The binder covers a largely acidic surface of strands and loops, dotted with arginines and valines, on the biotin carboxyl carrier protein of acetyl-CoA carboxylase.

Target sequence: MAEIQSPLPGVFYRRPSPDKDPFVRDGDPVETGQVIGLIEVMKQFSEVQADTAGTLRAFEVEDGDMVNPGDVIAVVTES

Starting antibody Fv: VH: QITLKESGPTLVKPTQTLTLTCTVSGFDLSKIRVHWIRQPPGKALEWLGVILRKGGTKYNAAFMSRLTITKDNSKNQVVLTMNNMDPVDTATYYCARLILDSSDEDYWGQGTLVTVSS VL: DIQMTQSPSSLSASVGDRVTITCKASQDIRNFLAWYQQKPGKAPKLLIYDASSRATGVPDRFSGSGYGTDFTFTISSLQPEDIATYFCQQSDEGKATFGQGTKLEIK

Predicted complex (target, then binder):
Amino acid sequence: MAEIQSPLPGVFYRRPSPDKDPFVRDGDPVETGQVIGLIEVMKQFSEVQADTAGTLRAFEVEDGDMVNPGDVIAVVTES
Amino acid sequence: QITLKESGPTLVKPTQTLTLTCTVSGFDLSKIRVHWIRQPPGKALEWLGVILRKGGTKYNAAFMSRLTITKDNSKNQVVLTMNNMDPVDTATYYCARLILDSSDEDYWGQGTLVTVSS
Amino acid sequence: DIQMTQSPSSLSASVGDRVTITCKASQDIRNFLAWYQQKPGKAPKLLIYDASSRATGVPDRFSGSGYGTDFTFTISSLQPEDIATYFCQQSDEGKATFGQGTKLEIK
């Protein structure tokens, strides 16, 4: 199991906007470099990307959650 | 060795609030999610809700109006609060770390029977 | 919330029989389904996850299959210690739902 950690402090979002589907769902396959979420810092958005390939098992944070660097965003079973 | 143990009252009167504590040992609570599941005697398992690593919660829609799950990472404790108990809420209550999303093993508490009776 | 419909509610079988239990989800859950065994007075024990993967230490006679909405759990050769109630369980976005269970008896 690999953990994708937040690189930045800020507000986490699973989707590109409130009206859109999430970038990925729990259980979706992911590829290295695939965008899985956004972090908002001072009204600017940074992408959170998968750093390994496999199955994204679970998100550990939800839309609007505050995160700090090193907080676990999601768990991936590597393929 | 990871263990979970439920504690709290075994008898509650109708309309009272149930408070159960799940104590996690052998693991850092801040790094896991914890579920509450109950089972009425002789009946099916009912999932109640989950508390995530960061403290977010998700609840079974049937219970969410009277159910609250909180935690204190410094005490390695998760607390279930269920308002307005009724005799139909008589059940064994479990806390668990479900492994469906993480890899290898489930961990379940032994369960605690809560009887709701006058 | 997703509903899980499990059948049969109960069954009796002889030692050595092939036993099959089914579970149907109210919507597509891909392969995010688990099977649990529960003996009286005990917490449930995970047998199968991701529809078909055996948990650590689970004997080969237990298997699962399915994708989407229709799932099957099989005991290839029933043993006396397999007397239990069996539950399917799905997860979706961190939530869980259990089937109503199947009571399995020998004979």
């Amino acid at each position: 199991m690999a953990e994708i950690q937040s690189p930045l402090p800020g507000v986490f979002y699973r989707r590109p906007s409130p009206d859109k589907d999430p970038f990925v769902r729990d259980g979706d396959p992911v590829e290295t470099g695939q965008v899985i979420g956004l972090i908002e810092v001072m009204k600017q958005f940074s992408e959170v990307q998968a750093d390994t390939a496999g199955t994204l098992r679970a998100f550990e944070v939800e839309d609007g959650d505050m995160v700090n660097p090193g907080d676990v965003i999601a768990v991936v079973t590597e393929s | 060795q990871i263990t979970l143990k439920e504690s709290g009252p075994t008898l509650v009167k109708p309309t009272q609030t149930l408070t159960l504590t799940c104590t996690v040992s052998g693991f850092d609570l801040s790094k896991i999610r914890v579920h509450w599941i109950r089972q009425p005697p002789g009946k099916a398992l009912e999932w109640l809700g989950v508390i995530l690593r960061k403290g977010g919660t998700k609840y079974n829609a049937a219970f969410m109006s009277r159910l609250t799950i909180t935690k204190d990472n410094s005490k390695n404790q998760v607390v279930l609060t269920m308002n307005n108990m009724d005799p139909v809420d008589t059940a064994t209550y479990y806390c668990a770390r479900l492994i469906l999303d993480s890899s290898d093993e489930d961990y379940w508490g032994q369960g605690t029977l809560v009887t709701v009776s006058s | 919330d997703i509903q899980m419909t499990q059948s049969p509610s109960s069954l009796s079988a002889s030692v050595g029989d092939r036993v099959t239990i089914t579970c149907k989800a109210s919507q597509d859950i891909r392969n995010f389904l688990a099977w649990y065994q529960q003996k009286p007075g005990k917490a449930p024990k995970l047998l199968i996850y991701d529809a078909s993967s055996r948990a650590t230490g689970v004997p080969d006679r237990f298997s699962g299959s399915g994708y989407g909405t229709d799932f099957t759990f099989t005991i290839s050769s029933l043993q006396p210690e397999d007397i239990a109630t069996y539950f399917c369980q799905q997860s979706d976005e961190g939530k869980a739902t259990f089937g109503q269970g199947t009571k399995l008896e020998i004979k």

All structures and effects on binding here are a prediction model's presumably reasonable guesses, not measurements. Binder residues carry H: (heavy) or L: (light), target residues have no prefix, and numbering is sequential along each chain.

## Variant 1

Problem: Does L:Asp92Tyr, in CDR-L3, reduce affinity for the target?

Solution: No, it raises predicted affinity, and this variant becomes the current lead. A salt bridge with Arg25 gives way to packing against Asp26, which also gains contacts with L:Phe32 and the L:Glu93 backbone. A large neutral ring may suit this acidic neighbour.

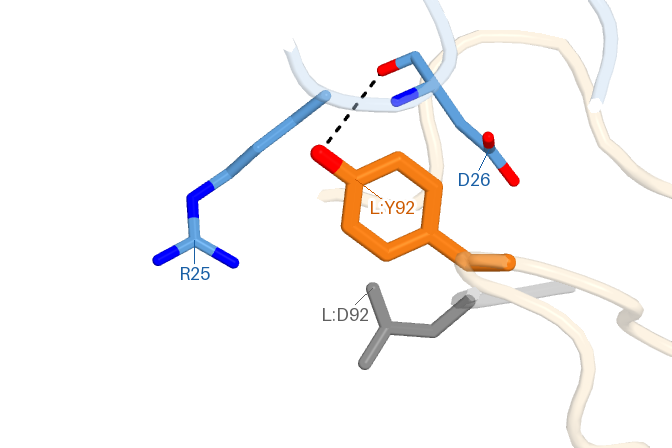
L:Asp92Tyr, old side chain gray and new orange, with target residues Arg25 and Asp26 in blue. Only one of the repeated predictions is pictured each time, with dashes for its possible hydrogen bonds; only those that persist from model to model count as bonds in the text.

## Variant 2

Problem: Following L:Arg30His, in CDR-L1, how does the binder compare with the current lead?

Solution: It is predicted to bind far worse. Histidine keeps the hydrogen bond to the Gly27 backbone but, being shorter and mostly neutral, loses the Asp28 salt bridge. Bridges to Arg14 and Glu62 disappear too.

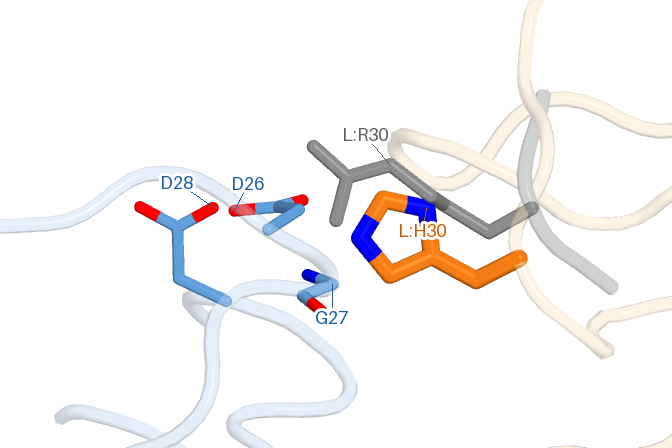
L:Arg30His beside Asp26, Gly27 and Asp28.

## Variant 3

Problem: Do H:Asp101Val, in CDR-H3, and L:Tyr92His together compromise binding?

Solution: Yes, modelled binding suffers badly. Valine rests against Met1, where aspartate only brushed Glu60, but histidine gives up tyrosine's packing on Asp26. L:Glu93 also loses its Arg14 bridge. The light-chain losses may matter most, though neither mutation is tested alone.

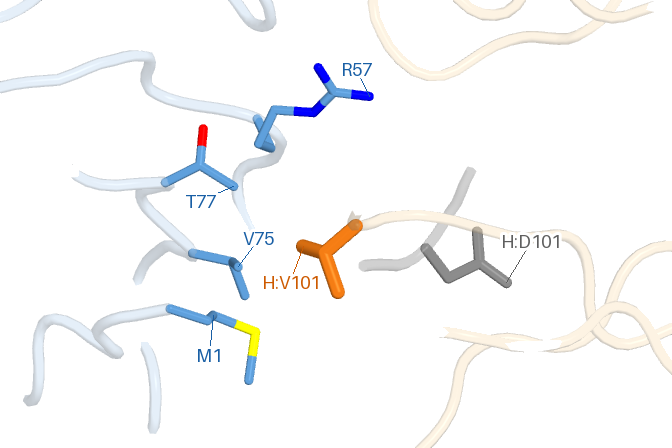
H:Asp101Val near Met1, Arg57 and Val75, with the old binder laid onto the new pose.

## Variant 4

Problem: Which tag fits H:Arg53Gly, in CDR-H2, with L:Asp50Asn, in CDR-L2: better, worse or tie?

Solution: Worse, by a wide computed margin. The mutations remove the charges that pair with Glu60 and Arg57, respectively. The binder can no longer be placed reliably, so its new contacts are unknown.

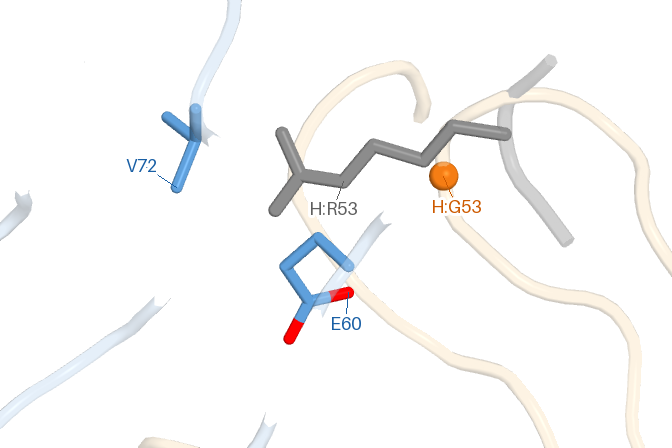
H:Arg53Gly with Glu60 and Val72.

## Variant 5

Problem: Can I order H:Ser102Glu, in CDR-H3, without worrying about losing binding?

Solution: Yes, binding is expected to hold steady. Serine grazes Arg57, Glu60 and Val75. Glutamate packs against Val75 but brings its negative charge near Glu60, and these effects may cancel. The current lead keeps serine.

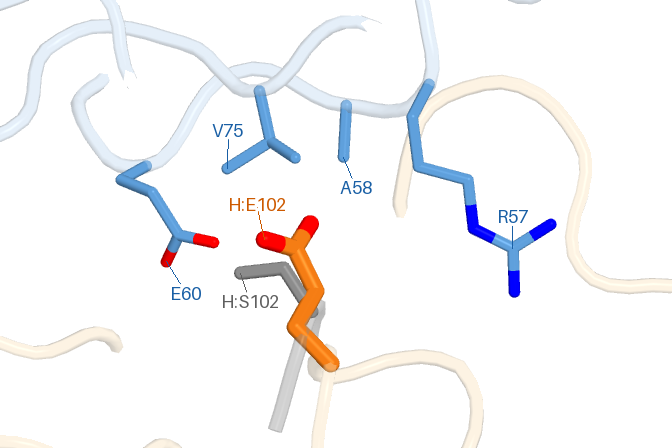
H:Ser102Glu among Arg57, Ala58, Glu60 and Val75.

## Variant 6

Problem: Does L:Glu93Asp, in CDR-L3, reduce affinity?

Solution: Yes, predicted affinity falls sharply. Glutamate bridges to Arg14, lies against Arg25 and Asp26, and hydrogen-bonds with Asp26. Aspartate holds no lasting contact, and heavy-chain contacts with Glu62 also go. The charge is unchanged, so the missing methylene probably leaves it short of its partners.

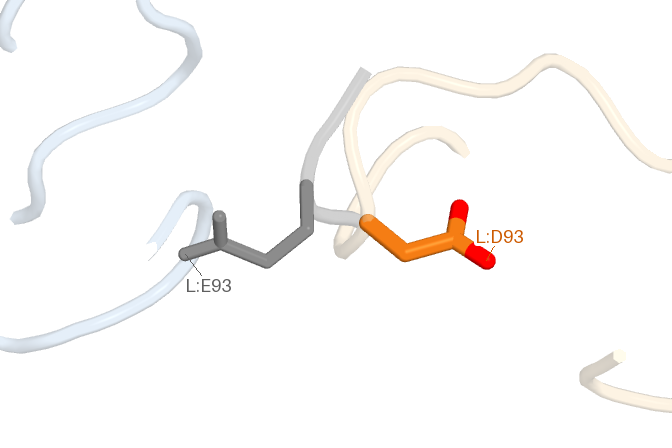
L:Glu93Asp, with the old binder laid onto the new pose and no target residue close enough to draw.

## Variant 7

Problem: Following H:Lys54Phe, in CDR-H2, and H:Ser102Asp, how does the binder compare with the current lead?

Solution: It is predicted to bind comparably, and neither mutation is kept. Phenylalanine trades lysine's Asp71 salt bridge and Asp65 contact for hydrophobic packing on Val72, while aspartate settles against Met1. Gains and losses may balance.

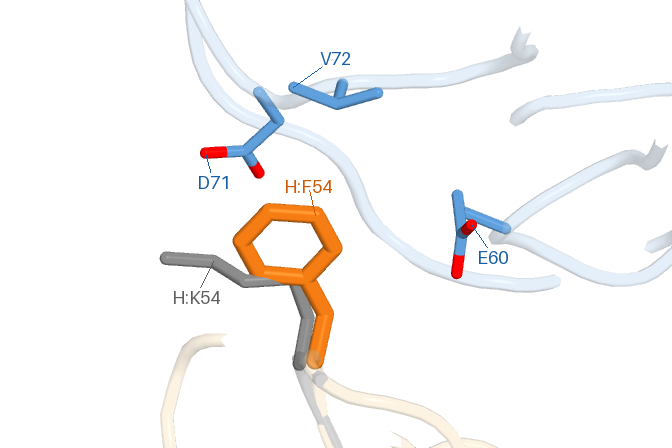
H:Lys54Phe near Glu60, Asp71 and Val72, with the old binder laid onto the new pose.

## Variant 8

Problem: Does H:Lys54Tyr compromise binding?

Solution: It doesn't; it greatly strengthens modelled binding and gives the new current lead. The Asp71 salt bridge goes, but tyrosine lies against Val61, Asp71 and Val72 and hydrogen-bonds to the Val72 backbone. Its hydroxyl plausibly supplies what phenylalanine lacks, although the second mutation in that variant blurs the comparison.

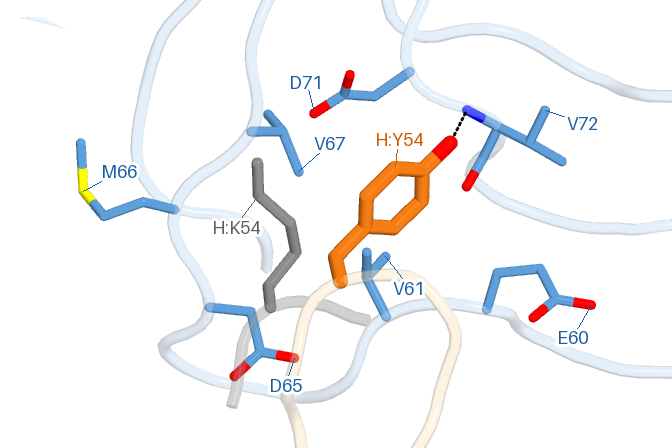
H:Lys54Tyr with nearby residues including Val61, Asp65, Asp71 and Val72.

## Variant 9

Problem: Is L:Tyr92His with L:Glu93Arg better, worse or a tie?

Solution: Much worse in the prediction, with no trustworthy bound arrangement. Both original residues contact Asp26, and glutamate pairs with Arg14. An arginine there would probably repel Arg14 and Arg25, but the histidine may share the blame.

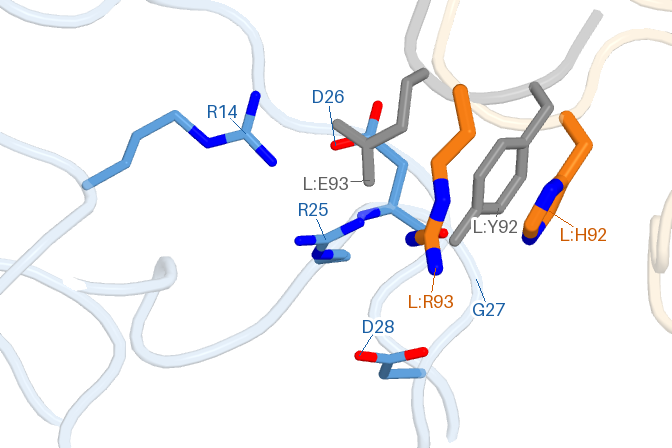
L:Tyr92His and L:Glu93Arg with Arg14 and Arg25 through Asp28.

## Variant 10

Problem: Can I order H:Leu52Asn, in CDR-H2, without risking binding?

Solution: No, binding is expected to drop. Leucine only skims Glu60 and Glu62, whereas asparagine hydrogen-bonds to Asp65 and the Glu60 backbone. However, H:Arg53 loses its Glu3 bridge and H:Tyr54 its Val72 packing, a cost the new bonds apparently fail to repay.

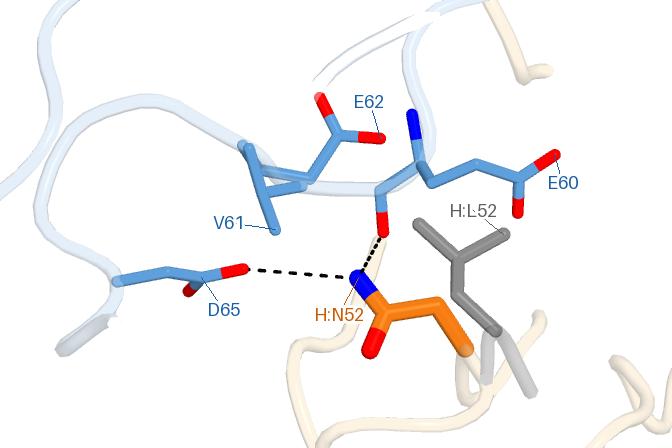
H:Leu52Asn beside Glu60, Val61, Glu62 and Asp65.

## Variant 11

Problem: Do H:Leu100Asp, in CDR-H3, and L:Tyr92Glu reduce affinity?

Solution: Yes, computed affinity drops steeply. Leucine lightly touches Arg57 and tyrosine rests on Asp26, but the variant's position is too uncertain to assign contacts. Adding two carboxylates against an acidic surface may cause repulsion.

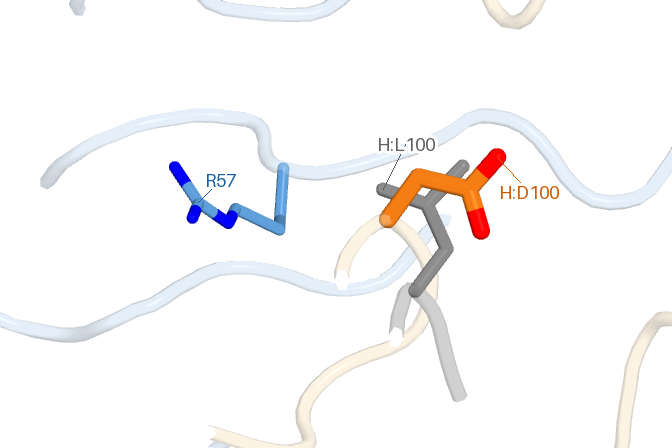
H:Leu100Asp with Arg57.

## Variant 12

Problem: Following L:Tyr92Arg, how does binding compare with the current lead's?

Solution: It is predicted to be far weaker. Arginine gains an Asp28 salt bridge and a hydrogen bond to the Asp26 backbone. Yet Asp26 loses its packing with both tyrosine and L:Phe32, and L:Glu93 loses its Arg14 bridge. The ring seems to support its neighbours' contacts.

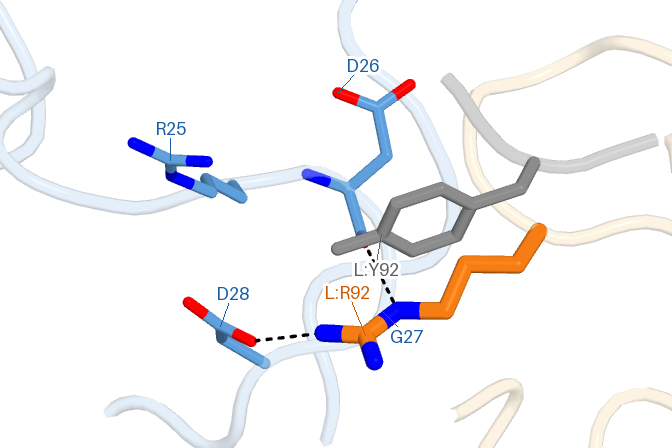
L:Tyr92Arg beside Arg25, Asp26, Gly27 and Asp28.

## Variant 13

Problem: Does H:Leu52Thr compromise binding?

Solution: Yes, modelled binding weakens. Threonine, like leucine, just brushes Glu60, and only a faint touch on Glu62 disappears, so the contacts do not explain the drop. Both polar replacements fare worse, hinting that leucine's hydrophobic bulk helps shape the loop.

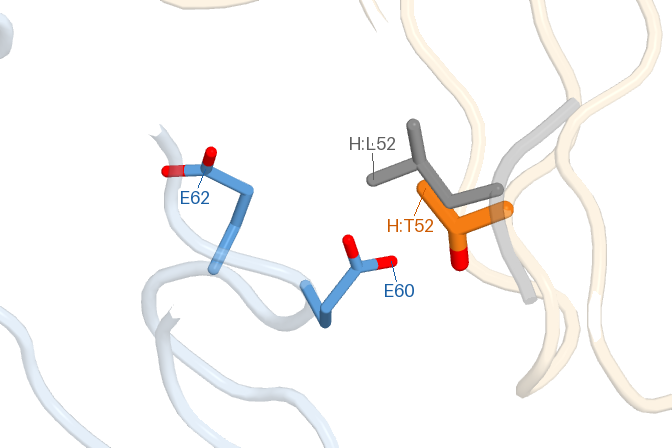
H:Leu52Thr near Glu60 and Glu62.

## Variant 14

Problem: Which tag fits H:Leu52Thr with H:Ser102Arg: better, worse or tie?

Solution: Worse, with a large predicted loss. Threonine stays at the margin, while arginine replaces serine's faint contacts with a Glu3 salt bridge and Val75 packing. Threonine alone costs less, suggesting that arginine adds harm, though the contacts do not show why.

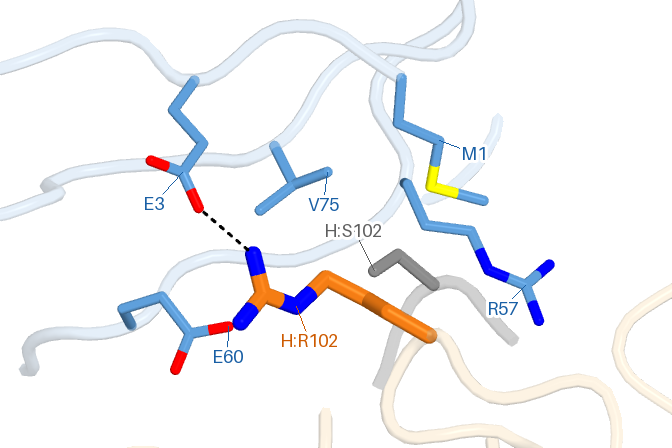
H:Ser102Arg among Met1, Glu3, Arg57, Glu60 and Val75.

## Variant 15

Problem: Can I order L:Asp50Tyr without worrying about losing binding?

Solution: No, expected binding declines. Tyrosine leans on Arg57, where aspartate forms a salt bridge. At this position, an opposite charge appears to be worth more than a ring.

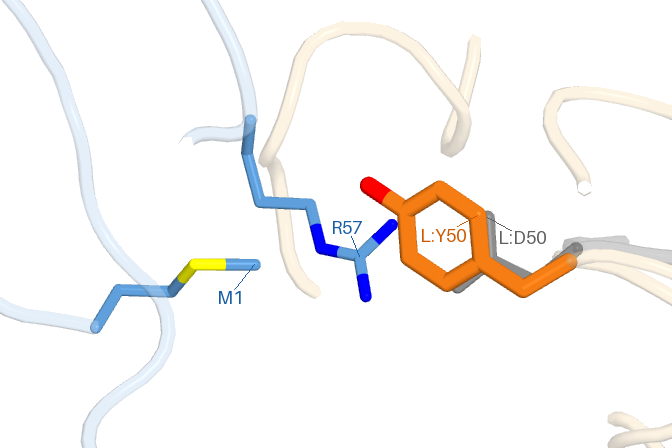
L:Asp50Tyr with Met1 and Arg57.

## Variant 16

Problem: Do H:Gly56Ser, in CDR-H2, and H:Ser102Pro reduce affinity?

Solution: No, they raise predicted affinity, and both are kept. H:Ser56 hydrogen-bonds to Asp65, where glycine has no stable contact. Proline only grazes Met1 but may stiffen CDR-H3. Meanwhile, Glu60 gains packing from H:Tyr54 and loses its bridge with H:Arg53. Neither mutation can be credited alone.

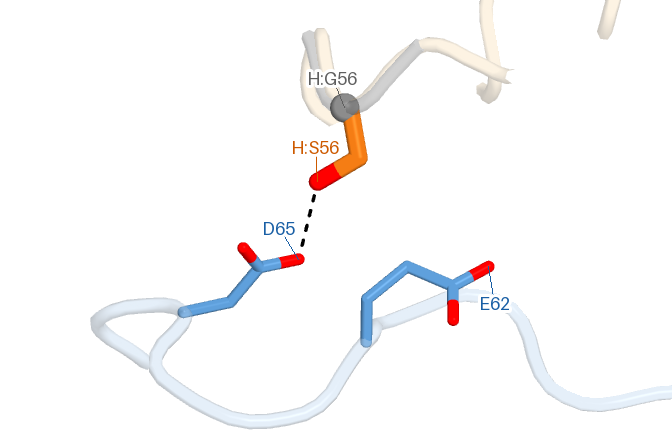
H:Gly56Ser beside Glu62 and Asp65.

## What this target wants

The best design overall carries L:Asp92Tyr, H:Lys54Tyr, H:Gly56Ser and H:Ser102Pro. It is predicted to bind far better than the start, with a confidently modelled interface.

Final sequence: VH: QITLKESGPTLVKPTQTLTLTCTVSGFDLSKIRVHWIRQPPGKALEWLGVILRYGSTKYNAAFMSRLTITKDNSKNQVVLTMNNMDPVDTATYYCARLILDPSDEDYWGQGTLVTVSS VL: DIQMTQSPSSLSASVGDRVTITCKASQDIRNFLAWYQQKPGKAPKLLIYDASSRATGVPDRFSGSGYGTDFTFTISSLQPEDIATYFCQQSYEGKATFGQGTKLEIK

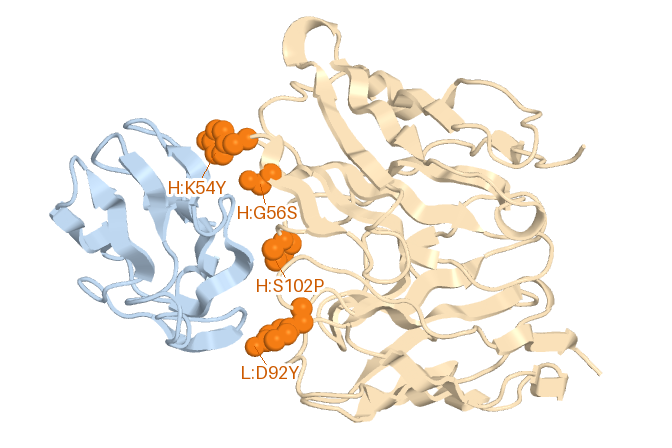
The final complex, target pale blue and binder pale orange, with side chains that differ from the start as orange spheres.

The predictions favor tyrosine at two places: H:Tyr54, which packs around Val72 and bonds to its backbone, and L:Tyr92, which lies against Asp26 along with L:Phe32. Around these, they favor charges with enough reach to meet their partners: L:Glu93 for Arg14, L:Arg30 for Asp28 and L:Asp50 for Arg57.

In the heavy chain, H:Arg33, H:Arg53 and H:Lys58 pair with Glu60, Glu3 and Glu62, respectively, though none is tested alone. The predictions also prefer hydrophobic H:Leu52, and small, polar H:Ser56 together with H:Pro102.

They argue against shortening L:Glu93, removing the charge of L:Arg30 or L:Asp50, replacing L:Tyr92, or making H:Leu52 polar. A new hydrogen bond or salt bridge can accompany weaker predicted binding, so judge each one alongside what happens to the contacts around it.